The target was a Sphingomonas type II toxin-antitoxin system RelE/ParE family toxin.

Target sequence: MHTVIETNAYLRAAKLAGVDDDERSAIVDLIAENPEAGDIMPGCGGARKLRVAREGGGKSGGYRVVTYFAGEAFPVFLLTVFPKNVKTNLTKDEQNTFAGACKRLTDGLGGR

Starting minibinder: ELKEEYKKEAKDQFSELISESDGDDLKEEFKKFKNKFDSGELTFKDFDNFADYIQKQYKKGKSKLTPKQYQEIIFFFLSFFFLFAIED

Predicted starting complex, target first:
């Protein structure tokens, strides 16, 4: 199993998206068993979008969890989460800016 | 609506980061970024400039950022970025 970190920003987003405690635990377990779960976000430096089914399943919803996995030497970071029906599309400039921030993050982790 | 709720949470998180900052220069940079966000003038160059400033302060050690504080600031930046990517 791999270490998963729920960032403060992710926890705030999970509350807004309606992710309950059992769903939070299931998401963590899913990603800890497969750190590379989900689809790579093109040009974003290793971030992924993972579609997670909502418990109960009665609504046409689920969650999209955005993760960042820089490699085996790092934990998987949960960056944010949205309800499935929310579209998130990044322009090329947005992708480049995001990738730069991811690099700054891993540089900081490696420095200590 | 959801986008506005996410923006409100981001403003609250900015306020916490400002209050937890140890350096006056660092607090001023947070306030500049938040002001642009509140006025609707924030650009992706502002995101990049802010991240670059924080990294330089961390590497130089002048702001006395701990590795944990540095990580929290960058995590916030990464998650906050998606507020601009949410489609109406």
């Amino acid at each position: 199993m791999h270490t998963v970190i729920e960032t403060n920003a992710y926890l705030r987003a999970a509350k807004l998206a309606g992710v309950d405690d059992d769903e939070r635990s299931a998401i963590v377990d899913l990603i800890a068993e497969n750190p590379e779960a989900g689809d790579i976000m093109p040009g974003c430096g290793g971030a992924r979008k993972l579609r997670v089914a909502r418990e109960g399943g009665g609504k046409s919803g689920g969650y999209r969890v955005v993760t960042y996995f820089a490699g085996e030497a790092f934990p998987v970071f949960l960056l944010t989460v949205f309800p499935k029906n929310v579209k998130t599309n990044l322009t090329k400039d947005e992708q480049n800016t995001f990738a730069g921030a991811c690099k700054r993050l891993t540089d900081g982790l490696g420095g200590r | 609506e959801l986008k506005e709720e996410y923006k409100k949470e981001a403003k609250d998180q900015f306020s916490e980061l400002i209050s937890e900052s140890d350096g006056d220069d660092l607090k001023e940079e947070f306030k500049k970024f938040k002001n642009k966000f509140d006025s609707g003038e924030l650009t992706f160059k502002d995101f990049d400039n802010f991240a670059d400033y924080i990294q330089k302060q961390y590497k130089k050690g002048k702001s006395k950022l701990t590795p944990k504080q540095y990580q929290e600031i960058i995590f916030f930046f990464l998650s906050f970025f998606f507020l601009f990517a949410i489609e109406d």

Every structure here was predicted, and every statement about binding was inferred from those models rather than measured.

With Q13->T and D52->F, the first candidate was predicted to bind less strongly than the starting design, which remained the parent. T13 hydrogen-bonded to the target's R12 but gave up glutamine's contact with target A9. F52 only grazed target R104, where aspartate had formed a salt bridge, and losing that charge pair was a plausible cost.

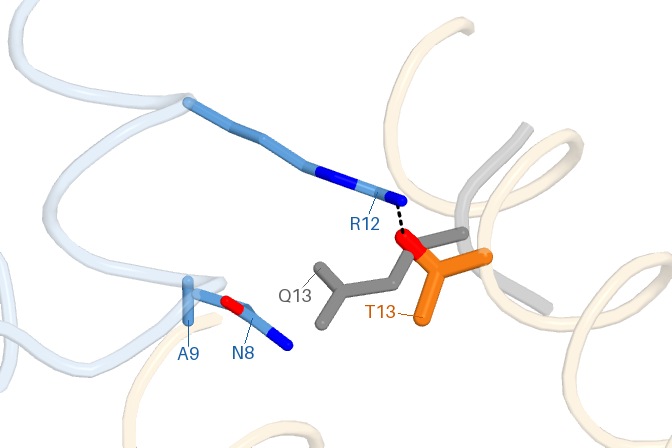
Q13->T beside target N8, A9 and R12, with the old side chain gray, the new one orange and target residues blue. Here and below, any dashes link polar atoms that lie close in one sampled model; the description keeps to bonds found in a majority of the models.

E5->R with Y6->E appeared to impair predicted binding severely, and both were discarded. Y6 had hydrogen-bonded to the target backbone at A13 and V81 while lying against target L16 and F82, whereas E5 was peripheral. The candidate could not be placed reliably, but glutamate probably could not replace a ring that both covered nonpolar surface and reached the backbone.

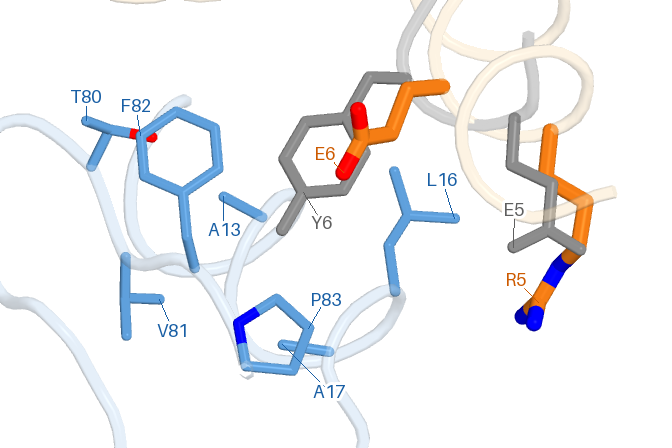
Y6->E and E5->R near target A13, L16, V81 and F82.

One would have expected the E9->M, F77->N candidate to bind about as tightly as the parent, which was retained. M9 exchanged a salt bridge to target R12 for packing along R12, A13 and L16, and N77 lost touch with target A101. Gains and losses may have cancelled, or each may have been small.

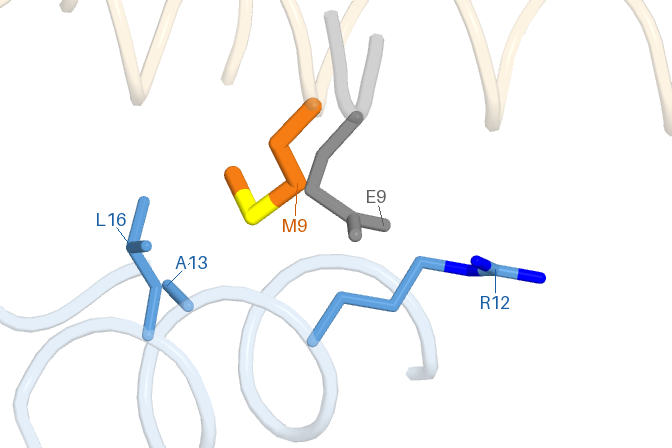
E9->M alongside target R12, A13 and L16.

Once Q13->H and L78->I were made, the modelled grip was about the same, and neither was adopted. Histidine kept glutamine's contacts with target A9 and R12. Isoleucine lost target A101 but still met L79, F98 and C102, suggesting that this hydrophobic patch tolerated a differently branched aliphatic group.

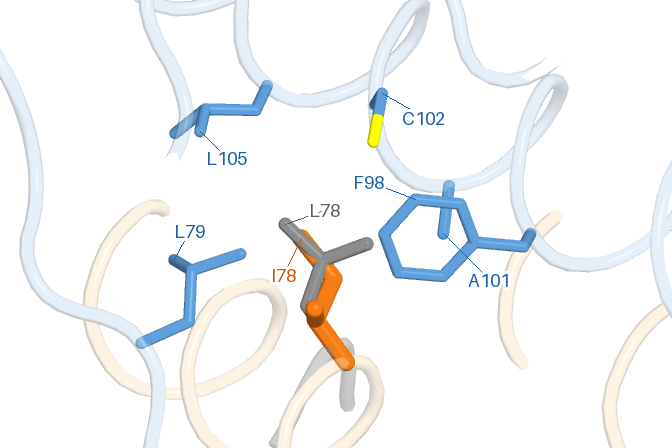
L78->I among target L79, F98, A101 and C102.

Given D48->W and F82->H, the binder was predicted to bind less strongly, so the parent stood. D48 had formed a salt bridge with target R104, and the binder's F82 had nestled among target M41, V66, T80, F82 and F98. No dependable pose emerged, leaving both the missing charge and a polar imidazole in greasy surroundings as possible causes.

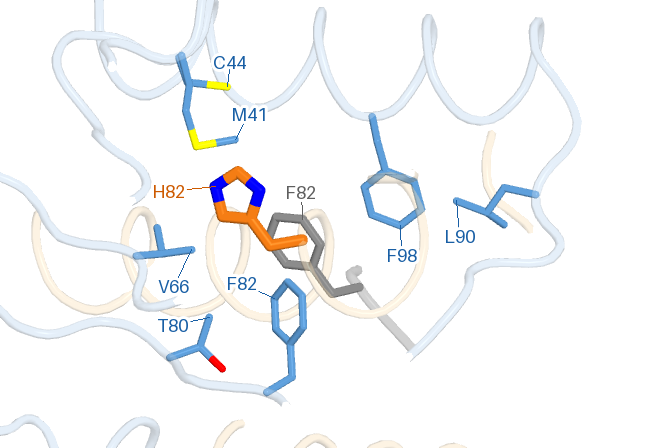
F82->H amid target M41, V66, T80, F82 and F98.

L2->R with P67->G appeared to have little effect on computed binding and was not carried forward. Arginine rested against target P83 as leucine had, while glycine gave up proline's contact with target R112. Neither original side chain seemed essential.

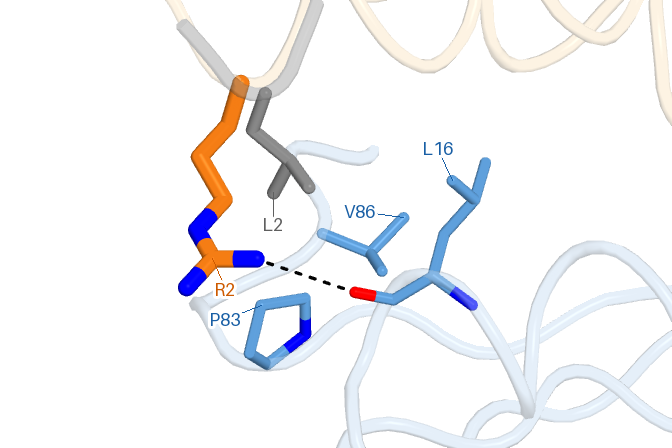
L2->R near target L16, P83 and V86.

The Y70->F, F82->L candidate was expected to bind more tightly, and it became the parent. F70 lost the hydroxyl's bond to the backbone of target R104 but lay against R104 and G108. L82 retained only target V66 and F98 from the ring's former neighbours. The thinner contacts did not explain the gain, and neither substitution could be credited alone.

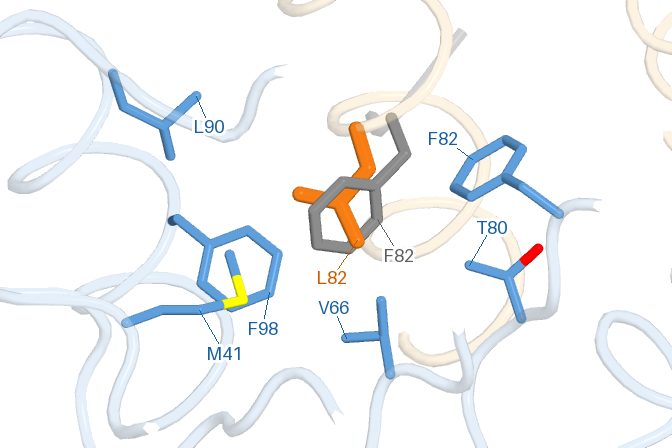
F82->L facing target M41, V66, F82 and F98.

After D12->K and F75->L, the binder was predicted to grip more tightly than the parent, and both were kept. Position 12 only brushed target R12 with either charge. Leucine met the same target residues as phenylalanine, T7, F77 and L105. It may have fitted them more comfortably, though the contacts showed no clear cause.

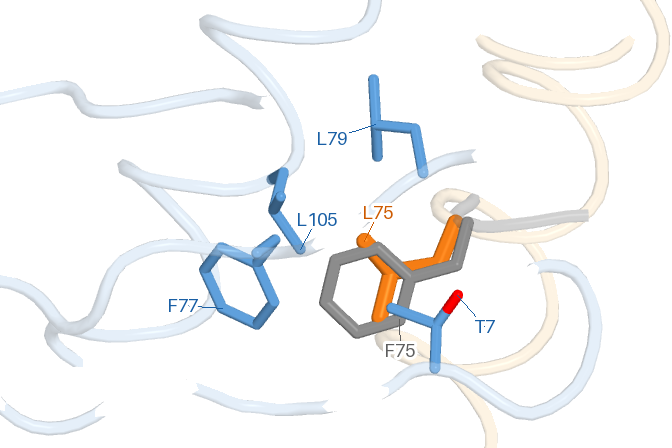
F75->L against target T7, F77, L79 and L105.

With E5->Y, L82->I and A85->N, the binder was predicted to bind far less strongly, and the candidate was dropped. Its placement was uncertain. In the parent, L82 touched target V66 and F98, while E5 and A85 scarcely reached the target. Branching near the helix backbone at 82, or a polar amide near target L90, might have disturbed the fit.

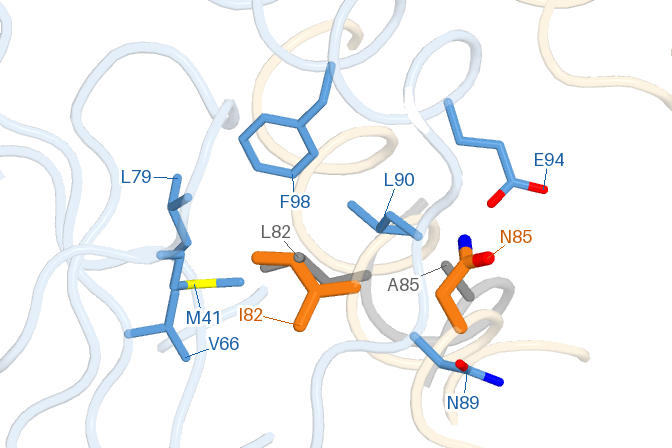
L82->I and A85->N near target V66, L90, E94 and F98.

Q55->R with Y58->F appeared to impair modelled binding greatly, and neither was kept. R55 still lay against target R104 but lost glutamine's hydrogen bond to it, setting like charges side by side. That seemed the likelier cause, since position 58 only skimmed target G108 before and after, although removal of its hydroxyl may also have mattered.

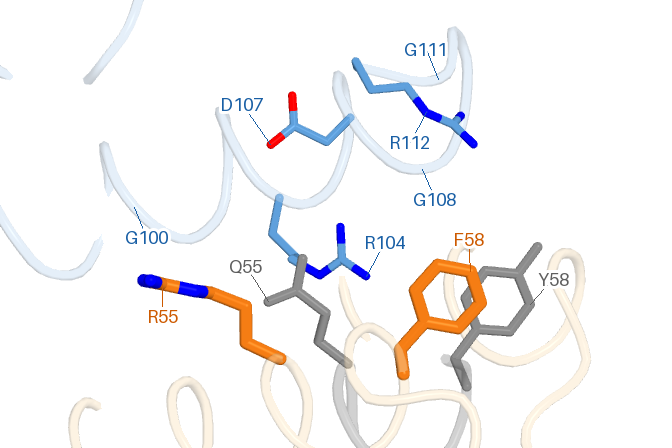
Q55->R and Y58->F beside target R104, D107, G108 and R112.

One would have expected the D48->S, L75->Q candidate to bind more weakly than the parent, which stayed. Serine largely withdrew from target T97. Glutamine kept target T7 and L105 but lost target F77, and burying its amide in this mostly nonpolar site probably carried a desolvation cost.

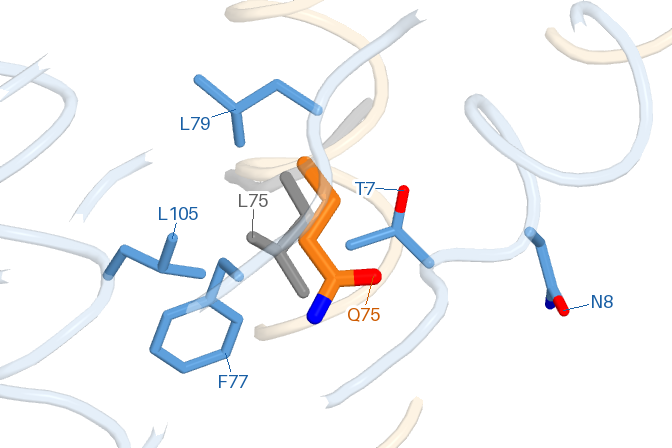
L75->Q among target T7, F77 and L105.

Once L78->R, A85->T and E87->Q were made, the predicted grip was far looser, and all were rejected. L78 had occupied the patch formed by target L79, F98, A101 and C102, which offered no partner for a buried positive charge. A85 had been marginal and E87 had bonded to target K87 through its backbone, so arginine was the chief suspect, though no trustworthy pose confirmed this.

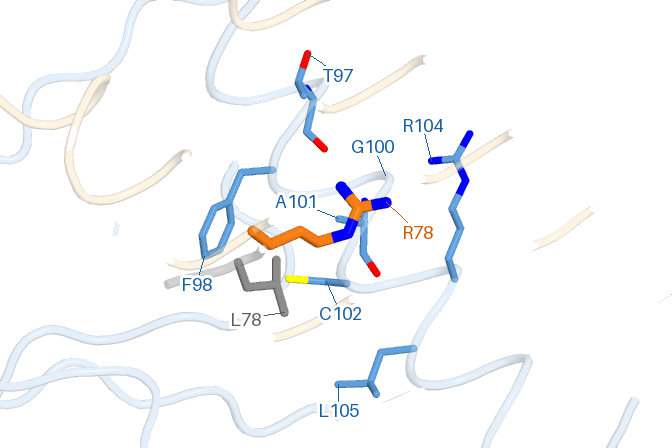
L78->R, with the candidate laid onto the parent's pose, near target F98, A101, C102 and L105.

Given E1->S, P67->Q and I74->M, the binder was predicted to bind more strongly, and this candidate became the parent. Position 1 made no lasting contact in either form. Where proline had been disengaged, Q67 hydrogen-bonded to the target backbone at G108 and L109. The longer, flexible M74 added target A101 and R104 to isoleucine's contact with L105. Either set of new contacts could have contributed.

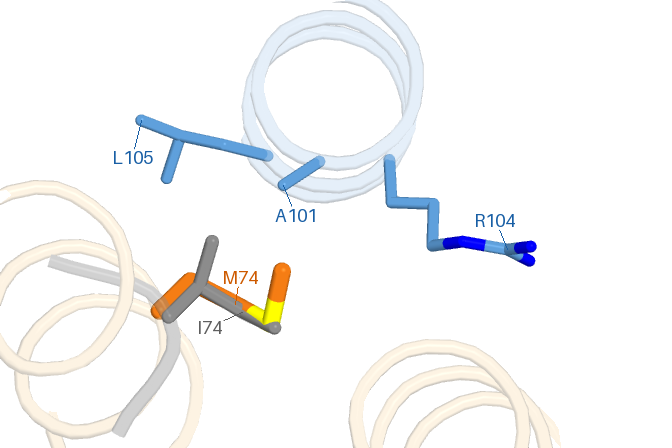
I74->M beside target A101, R104 and L105.

L75->V with A85->M appeared to leave predicted binding about level, and the parent was unchanged. The shorter valine lost target L105. Methionine traded alanine's contact with target L90 for M41, V66 and V86, and its backbone bonded to that of target K87. These additions may merely have offset the loss at 75.

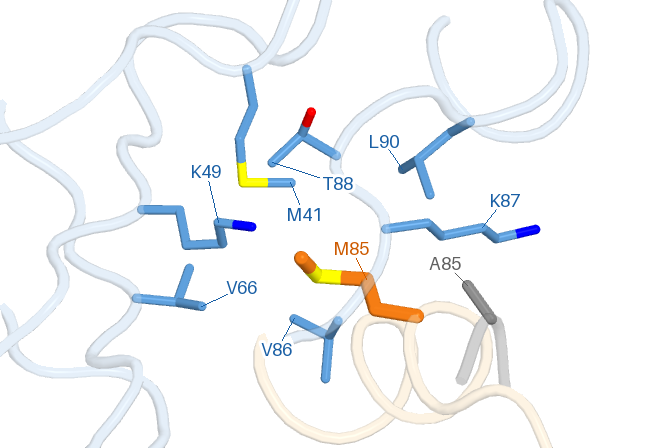
A85->M near target M41, V66, V86, K87 and L90.

The Q13->F, Y58->E candidate was expected to bind far more weakly and was set aside. F13 lost most of glutamine's contact with target A9 and R12. In this parent, Y58 lay against target G108 and R112 and hydrogen-bonded to both. E58 offered a salt bridge to R112 instead, but a charge pair at the target's terminus apparently could not repay the combined losses.

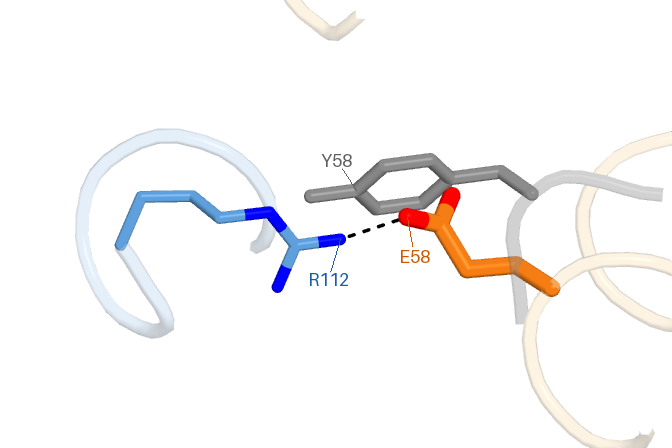
Y58->E beside target R112, with the parent laid onto the candidate's pose.

After L65->W and Q67->F, the computed grip was much looser than the parent's, and neither was adopted. F67 touched target L109 but could not reproduce the amide's bonds to the target backbone. The backbones of binder residues 58 and 65 also lost their bonds to target R112, and binder Q55 its bond to target R104. A polar network along the target's C-terminal stretch seemed to have unravelled.

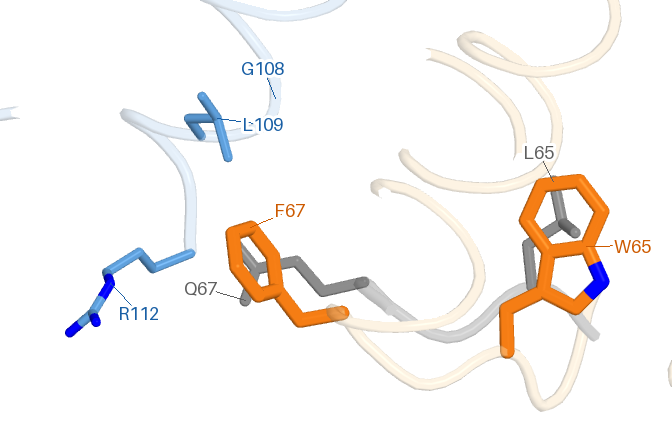
Q67->F and L65->W near target G108, L109 and R112.

With F44->M and E87->P, the binder was predicted to bind more strongly, and both passed into the parent. M44 kept the contact with target E94 and added T97. P87 gave up a backbone hydrogen bond and most of its contact with target K87, while the binder's I86 gained target T88. Methionine's adaptability or proline's stiffening of the tail may have outweighed the lost bond.

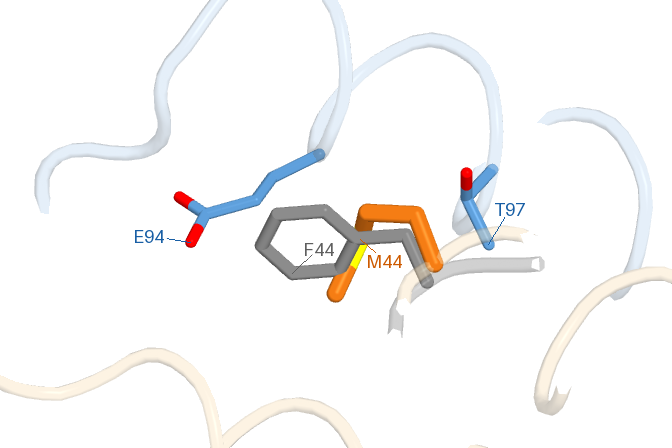
F44->M alongside target E94 and T97.

Y6->W with L75->Q appeared to impair modelled binding, so the parent was retained. Tryptophan lay against target L16, F82 and P83 but lacked tyrosine's bonds to the target backbone at A13 and V81. Q75 kept leucine's neighbours while again putting an amide among nonpolar groups. Because it had featured in an earlier setback, tryptophan could not be blamed alone.

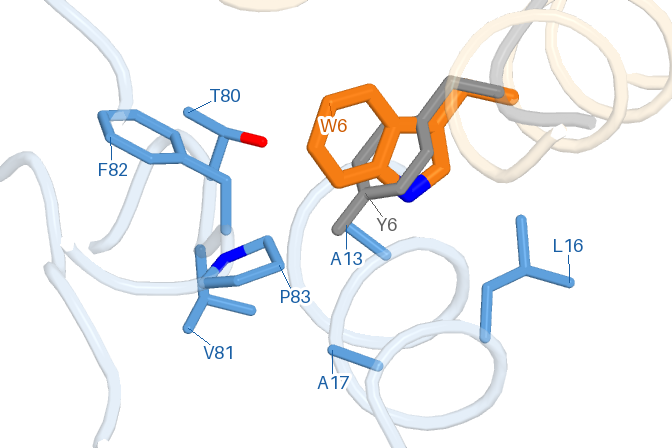
Y6->W near target A13, L16, V81, F82 and P83.

The best design overall carried E1->S, D12->K, F44->M, P67->Q, Y70->F, I74->M, F75->L, F82->L and E87->P. Its interface was modelled with confidence, and it was predicted to bind far better than the starting design.

Final sequence: SLKEEYKKEAKKQFSELISESDGDDLKEEFKKFKNKFDSGELTMKDFDNFADYIQKQYKKGKSKLTQKQFQEIMLFFLSFFLLFAIPD

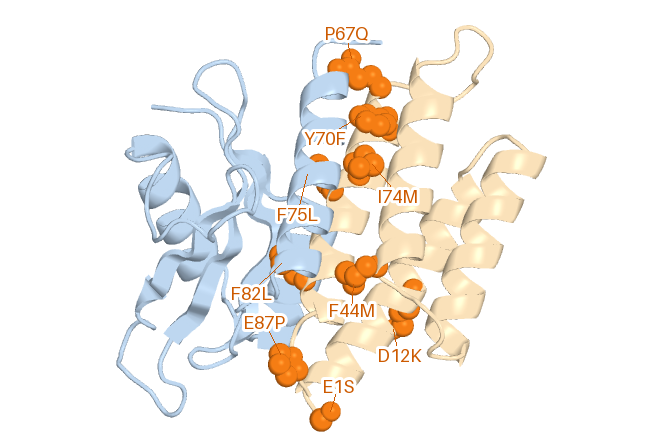
The final complex, with the target pale blue, the binder pale orange and side chains that differ from the start as orange spheres.

The predictions favored a hydrophobic face on the binder's fourth helix, with F70, M74, L75, L78, F81 and L82 covering target V66, F77, L79, F98, A101 and L105. Greater bulk was not required, since leucine replaced phenylalanine at 75 and 82 in improved candidates. Around this core they favored well-placed polar groups: Y6 bonding to the target backbone, acids at 9 and 16 facing target R12, and D52 and Q55 facing target R104. Binder Y58, Q67 and the backbone of L65 held the target's C-terminal end, while M44 and I86 extended the packing.

Because substitutions always came in groups, the cautions remained inferences. The models disfavored candidates with polar or charged side chains at 75, 78 or 82, arginine at 55, or replacements for Y6, D52, Y58 or Q67. They were more tolerant of arginine at 2, methionine at 9 or 85, histidine at 13, and aliphatic exchanges at 75 and 78, although isoleucine at 82 accompanied a large predicted loss.